Student: The target is the PF49 plasmid partition protein from Borreliaceae: MGIKNKNKMIIGRRVKVNEDNLFVKLPEDSRKEEYLRLKDRLKSLVVDDIYNKIETAKVLSLINEKKLYIFDGYKSFYGFLADFKIAKSQAYKYIKIVSGMAQGIIDYDFIINNGIENTIKKLGIKNIVKKSKHNLTKQLCFQFKSQDSYDFYKRDTKFMCFVLDELFINNKEYLENLHKKYEHKLQKGI

The starting minibinder is: MKTFREQLEELLNKPDTEEEFDEYFDKFFEYALDHPEEFLAMSDEEFDRRYDAAYDRFMEKVRRAQ

Structure prediction before any mutation:
């Protein structure tokens, strides 16, 4: 016997406000207050869930990186995940998010504001950009000593990166000698 | 062009040792970050089912070789 599930109830119309009813709380106002409470509760639960998943992924990342699962006889991270009944795709999604946090690509506020799926999309966009540049390293931040040198290098930051790579790869001894000259200048005094 | 699912199956069939499953799993997720919309379109259950099936095939191969 099939159960017919029709509209349970016609939603009542909004209660008309009489002049004498200004001191009476309307049923719609009470339901709106309940909605606002539940909405705030929902936001808190979503944030807590993301926090717990990130903390779990930090633990999993450390167990994987340091191969700590061998202390219980596991030969692979896969075997460890399976016995803890952890979904492999979810575990690695969050481990990659934690990696993006460690690289400074995303932070906790970014994940909360965008959610897991949009964060994965953003990591893919940033990963594509890094892959097209063939550079997955962290950015270095420093201040130039003079405006003239700053203006020179900012004209073409790709050229600046090329010069630094060229010196490091093919002329590292020159860089080391410049570093010694710099250290000698520091000894000149403050 | 290989589809995302075809690429997944190719990577999952490459491991010769249990430790290599971790290596190819990592390679797949680097590939998946390059293709985020296709990655998110595959459900976590479908991915895990495909990976578990590949692991079972590998373990069967290892058992028969003994």
């Amino acid at each position: 016997m099939g159960i017919k599930n029709k509209n349970k109830m016609i939603i009542g119309r909004r209660v008309k406000v009489n002049e004498d009813n200004l001191f009476v709380k309307l049923p719609e106002d009470s339901r709106k207050e309940e909605y606002l409470r539940l909405k705030d509760r929902l936001k808190s639960l979503v944030v807590d869930d993301i926090y717990n998943k990130i903390e779990t992924a930090k633990v999993l990342s450390l167990i994987n990186e340091k191969k700590l699962y061998i202390f219980d006889g596991y030969k692979s991270f896969y075997g460890f995940l399976a016995d803890f009944k952890i979904a492999k795709s979810q575990a690695y999604k969050y481990i990659k998010i934690v990696s993006g946090m460690a690289q400074g690509i995303i932070d906790y506020d970014f994940i909360i504001n965008n959610g897991i799926e949009n964060t994965i999309k953003k990591l893919g966009i940033k990963n594509i950009v890094k892959k097209s540049k063939h550079n997955l390293t962290k950015q270095l931040c420093f201040q130039f000593k003079s405006q003239d040198s700053y203006d020179f290098y900012k004209r073409d930051t790709k050229f600046m990166c090329f010069v630094l790579d060229e010196l490091f790869i093919n002329n590292k001894e020159y860089l080391e000698n410049l570093h010694k000259k710099y250290e000698h200048k520091l000894q000149k005094g403050i | 062009m290989k589809t995302f699912r075809e690429q997944l199956e190719e990577l999952l069939n490459k491991p010769d040792t249990e430790e290599e499953f971790d290596e190819y799993f990592d390679k797949f997720f680097e590939y998946a970050l390059d293709h985020p919309e296709e990655f998110l379109a595959m459900s976590d259950e479908e991915f895990d089912r495909r990976y578990d099936a590949a692991y079972d095939r590998f373990m069967e191969k290892v058992r028969r070789a003994q």

Tutor: Every structure and binding outcome here is computed, not measured.

Student: Is it worth mutating binder Phe25 to Tyr and Asp44 to Ser? Phe25, in helix 2, rests against target Lys88 and Tyr92. Asp44, in helix 4, hydrogen-bonds to target Ser89 and Gln90 and forms a salt bridge with Lys93.

Tutor: Probably not; binding is predicted to fall, and no reliable pose emerges. Serine lacks the charge to pair with Lys93, which may contribute. The starting design remains our reference, the best so far.

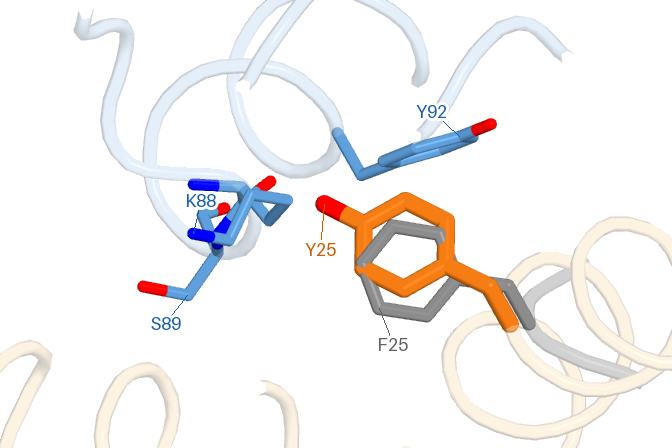
Phe25 to Tyr is overlaid on the reference pose, with the old side chain gray, the new one orange, and target Lys88, Ser89 and Tyr92 blue. In every panel, a dashed line is a polar contact in that particular model; some don't hold up in repeat predictions, and the text doesn't count them.

Student: Do Glu19 to Phe, Glu30 to Tyr and Tyr55 to Ala weaken binding? Glu19 has no lasting contact, Glu30 pairs with target Lys96, and Tyr55 lies against target Tyr78.

Tutor: Yes, they are predicted to, leaving the binder's placement uncertain. Losing both a salt bridge and aromatic packing is a plausible cause.

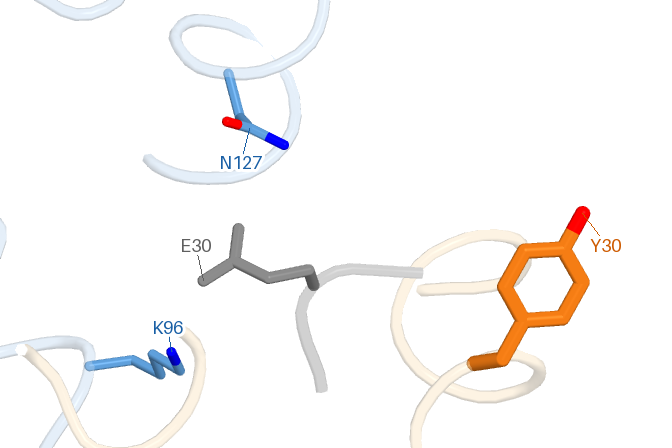
Glu30 to Tyr is overlaid near target Lys96 and Asn127.

Student: Is binding diminished with Glu30 to Asp and Asp44 to Asn, altering the partners of target Lys96 and Lys93?

Tutor: Yes, predicted binding is diminished, with no clear pose. Even conservative mutations may disrupt salt bridges: one shortens the reach, the other removes the charge.

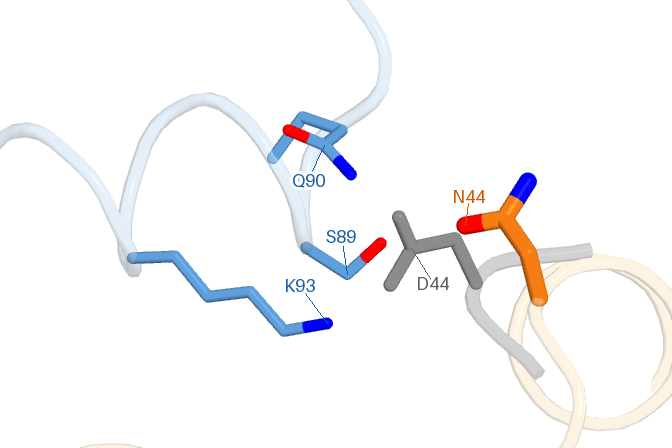
Asp44 to Asn is overlaid near target Ser89, Gln90 and Lys93.

Student: Are Glu18 to Tyr and Asp48 to Ser worthwhile? Glu18 touches target Lys75 and hydrogen-bonds to Ser76. Asp48, in helix 4, bonds to the target backbone at Lys88 and Ser89.

Tutor: Probably not; weaker binding is expected. The new contacts are unresolved, but serine may be a poor substitute for a carboxylate accepting backbone hydrogen bonds.

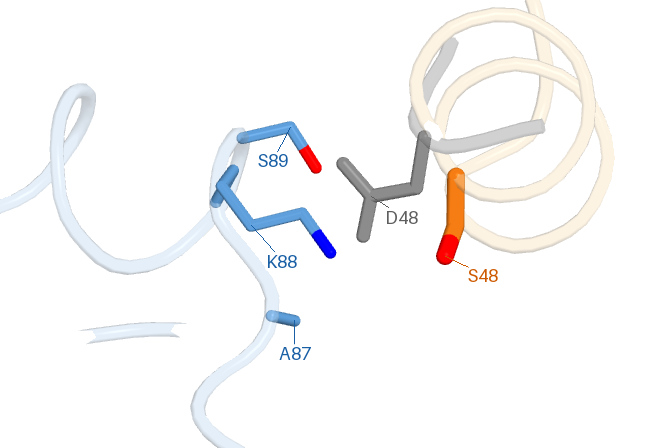
Asp48 to Ser is overlaid near target Ala87, Lys88 and Ser89.

Student: Do Lys14 to Gly, Glu18 to Asp and Glu45 to Arg weaken binding? Only Glu18 steadily meets the target, at Lys75 and Ser76.

Tutor: Yes, modelled binding weakens. Without a dependable pose, contacts cannot explain it, though flexible glycine might destabilize helix 1.

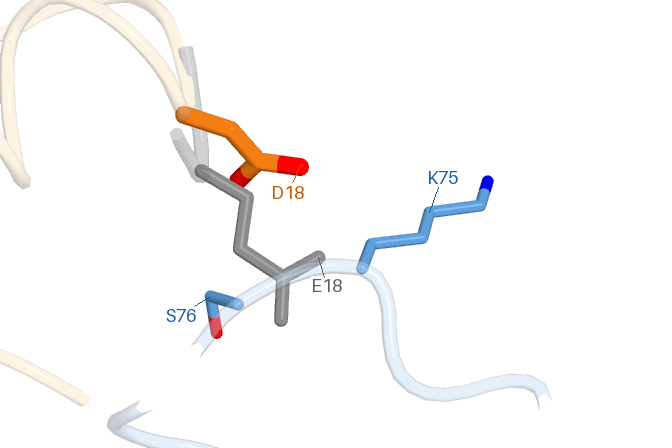
Glu18 to Asp is overlaid near target Lys75 and Ser76.

Student: Is binding reduced with Asp22 to Tyr and Phe25 to Asp? Asp22, in helix 2, hydrogen-bonds to the target backbone at Phe77 and Tyr78, while Phe25 meets target Lys88 and Tyr92.

Tutor: Yes, a reduction is predicted, with no settled arrangement. The design probably sacrifices those backbone bonds while putting charge where a nonpolar ring fits.

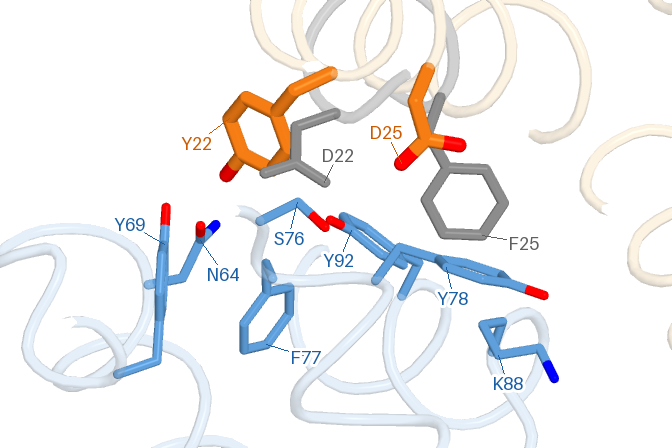
Asp22 to Tyr and Phe25 to Asp are overlaid near target Phe77, Tyr78, Lys88 and Tyr92.

Student: Would Phe29 to Asn, Asp34 to Leu and Asp44 to Ala pay off? On the target, Phe29 touches Tyr92, Asp34 bonds to Asn127 and Lys131, and Asp44 pairs with Lys93.

Tutor: Probably not; binding is predicted to drop, and the pose is doubtful. Removing two acids that face lysines and making a hydrophobic contact polar could each hurt.

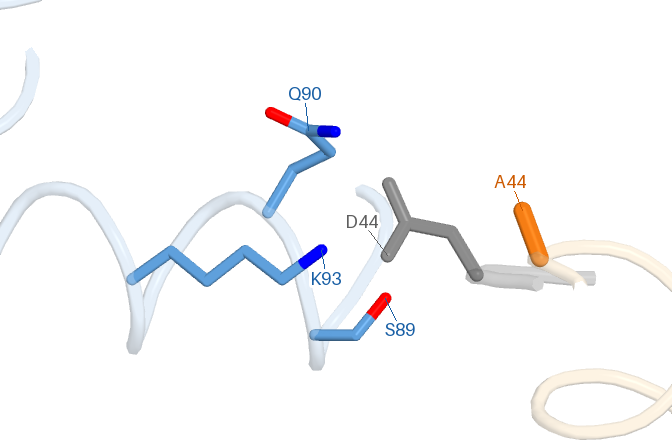
Asp44 to Ala is overlaid near target Ser89, Gln90 and Lys93.

Student: Do Phe25 to Tyr and Phe47 to Tyr weaken binding? The first ring touches target Lys88 and Tyr92, the second target Ser89.

Tutor: Yes, according to the prediction, which yields no trustworthy pose. Each ring gains only a hydroxyl, so at least one site may disfavor a polar tip.

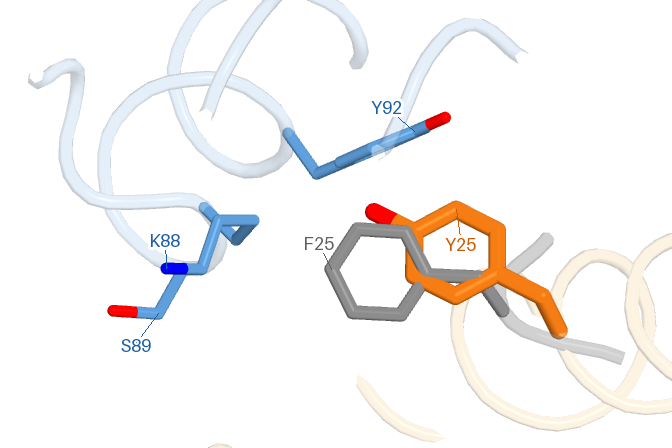
Phe25 to Tyr is overlaid near target Lys88, Ser89 and Tyr92.

Student: Is binding diminished with Asp26 to Met and Leu33 to Gln, both in helix 2? Asp26 grazes target Tyr92, and Leu33 leans on target Lys96.

Tutor: Yes, computed binding is lower, and the contacts are uncertain. Glutamine may suit the lysine's hydrocarbon stem less well than leucine does.

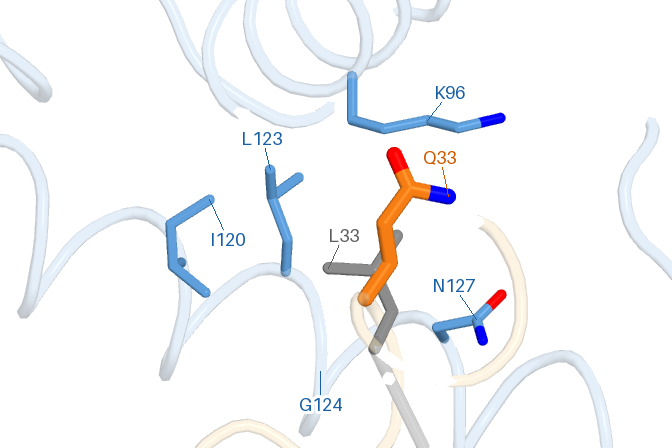
Leu33 to Gln is overlaid near target Lys96, Ile120 and Leu123.

Student: Is it worth trying Asp34 to Asn and Asp44 to Asn? These acids pair with target Lys131 and Lys93.

Tutor: Probably not; a loss of binding is predicted, without a convincing pose. Asparagine keeps roughly the same shape, suggesting that charge matters at one or both positions.

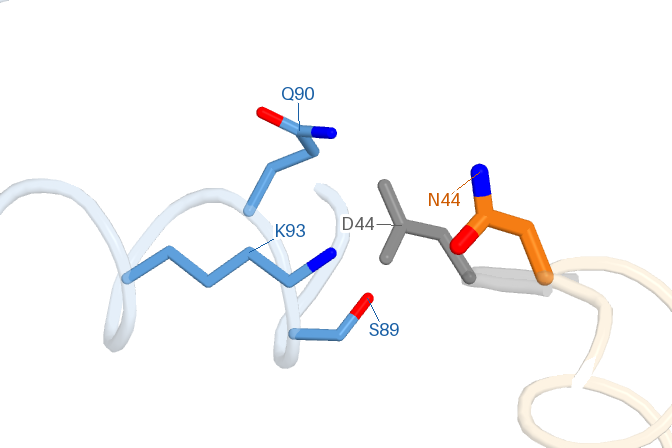
Asp44 to Asn is overlaid beside target Ser89, Gln90 and Lys93.

Student: Do Phe29 to Ile and Tyr51 to Ala weaken binding? Phe29 contacts target Tyr92, and Tyr51, in helix 4, contacts target Tyr78.

Tutor: No, they strengthen predicted binding, and both enter the reference. Ile29 still meets Tyr92. Ala51 touches Tyr78, which now hydrogen-bonds to the binder backbone at Ala51 and Asp52. Alanine perhaps lets that ring approach the helix, though neither mutation is tested alone. Elsewhere, binder Asp34 gains a salt bridge to target Lys96, while Asp44 loses its bond to target Gln90.

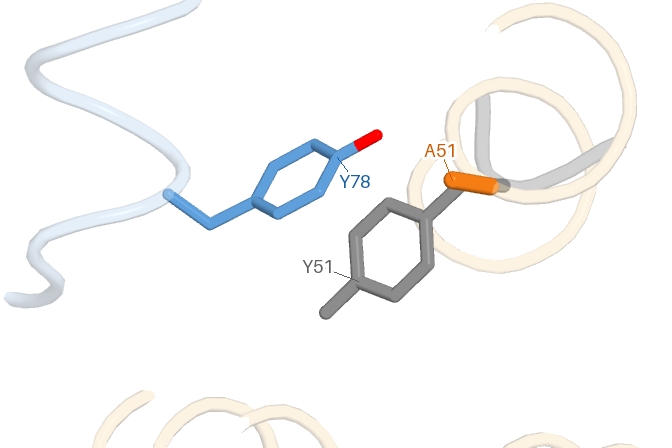
Tyr51 to Ala is shown with target Tyr78.

Student: Is binding diminished with Asp34 to Tyr, Leu40 to Trp and Tyr55 to Val? Asp34 now pairs with target Lys96 and Lys126, Leu40 in helix 3 touches target Lys121, and Tyr55 meets target Tyr78.

Tutor: Yes, greatly diminished in the prediction, with no reliable placement. Lost salt bridges, crowding by tryptophan and reduced aromatic packing are all possible causes.

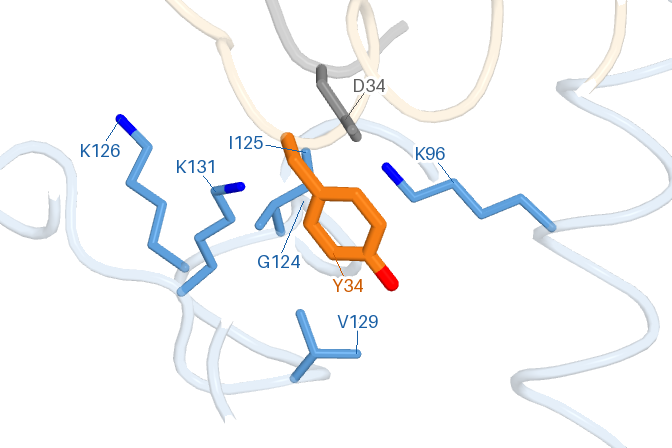
Asp34 to Tyr is shown with target Lys96, Lys126 and Lys131.

Student: Are Ile29 to Arg, Pro36 to Trp and Asp44 to Phe worthwhile? Ile29 touches target Tyr92, and Pro36, in helix 3, meets target Lys121 and Gly124. Asp44 pairs with target Lys93 but sits near the target's like-charged Glu117.

Tutor: Probably not; binding is predicted to fall sharply, and the interface is unresolved. Extra bulk and a more positive charge likely suit this lysine-rich surface poorly.

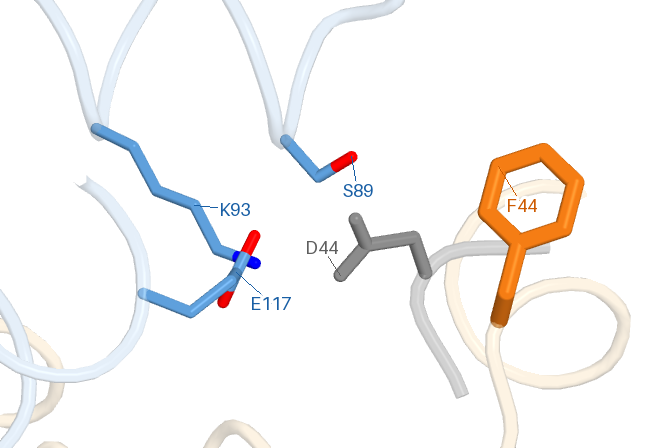
Asp44 to Phe is overlaid near target Ser89, Lys93 and Glu117.

Student: Do Gln7 to Lys, Glu18 to Pro and Val62 to Ile weaken binding? Only Glu18, at the start of helix 2, consistently touches the target, at Lys75.

Tutor: No, predicted binding is much stronger, so all three join the reference. Pro18 keeps that contact, while Lys7 and Ile62 make no lasting ones. Binder Ile29 adds packing against target Lys96, and Leu40 against target Glu117 and Ile120. Binder Asp44 escapes the repulsion from Glu117, although Asp34 loses its bridge to Lys96 and Asp48 one bond to target Ser89. Proline often suits a helix's first turn and may steady the binder, but the credit cannot be assigned to one mutation.

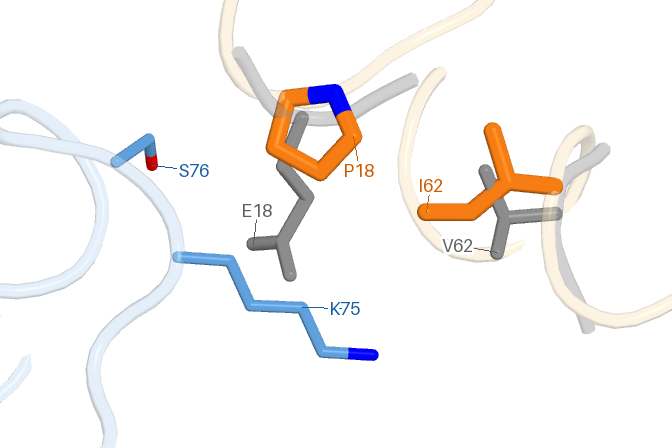
Glu18 to Pro and Val62 to Ile are shown with target Lys75 and Ser76.

Student: Is binding reduced with Asp22 to Ser and Asp34 to Gln? Asp22 holds the target backbone at Phe77 and Tyr78, and Asp34 again bonds to target Asn127 and Lys131.

Tutor: Yes, a large reduction is predicted. The binder shifts, neither new residue holds a contact, and Leu33 and Pro36 leave target Lys96 and Lys121. One or both aspartates probably anchor the pose.

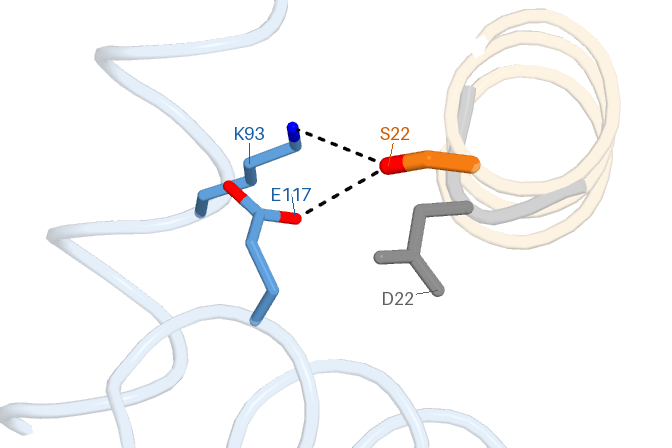
Asp22 to Ser is shown with target Lys93 and Glu117, with the old binder overlaid on the new pose.

Student: Would Phe25 to Ser, Asp26 to Tyr and Tyr55 to Arg pay off? On the target, Phe25 now touches Tyr78 and Tyr92, Asp26 brushes Tyr92, and Tyr55 meets Tyr78 and Gly79.

Tutor: Probably not; far weaker binding is expected, with no credible pose. Removing two rings from around target Tyr78 likely dismantles an aromatic cluster.

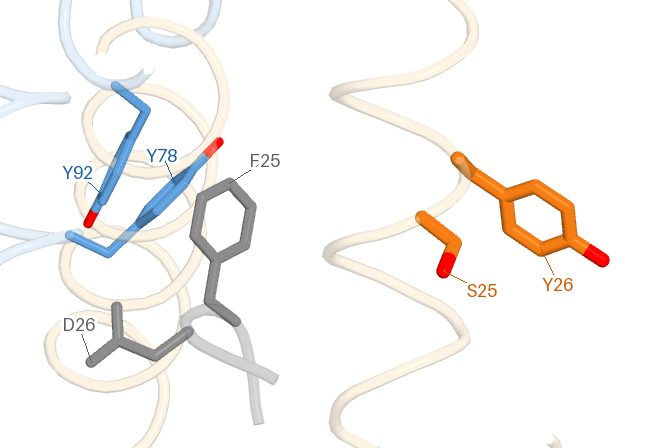
Asp26 to Tyr and Phe25 to Ser are overlaid near target Tyr78 and Tyr92.

Student: Which design is best overall?

Tutor: The one carrying Gln7 to Lys, Glu18 to Pro, Phe29 to Ile, Tyr51 to Ala and Val62 to Ile. It has a confidently modelled interface and is predicted to bind far better than the start: MKTFREKLEELLNKPDTPEEFDEYFDKFIEYALDHPEEFLAMSDEEFDRRADAAYDRFMEKIRRAQ

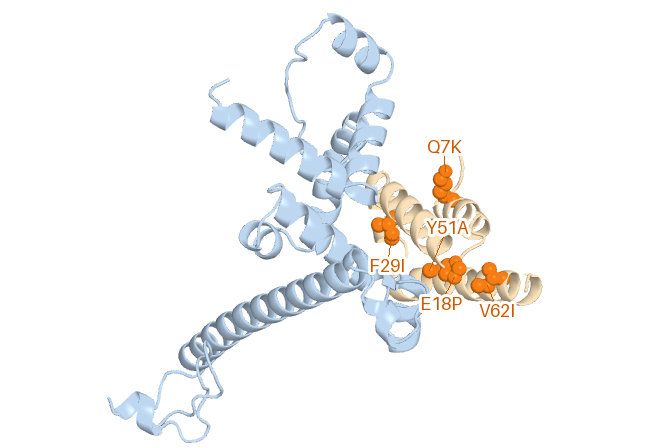
The whole complex shows the target in pale blue, the binder in pale orange and the mutated side chains as orange spheres.

Student: What does this target want from a binder?

Tutor: The predictions favor hydrophobic packing bordered by acids, though mutations always come in groups, so individual roles are inferred. Binder Asp22 and Asp48 accept hydrogen bonds from the target backbone. Binder Glu30, Asp34, Asp44 and Asp52 pair with target Lys96, Lys131, Lys93 and Lys88, respectively.

Around target Tyr78 and Tyr92, the favored binder has aromatic rings at 21, 25 and 55, isoleucine at 29 and a small alanine at 51. Its nonpolar Leu33, Pro36, Phe39 and Leu40 cover target lysines and Ile120, Phe47 meets target Ser89, and proline fits at 18.

The predictions argue against neutralizing the contacting aspartates, making positions 25, 29 or 33 more polar, removing the ring at 55, or crowding helix 3 with tryptophan.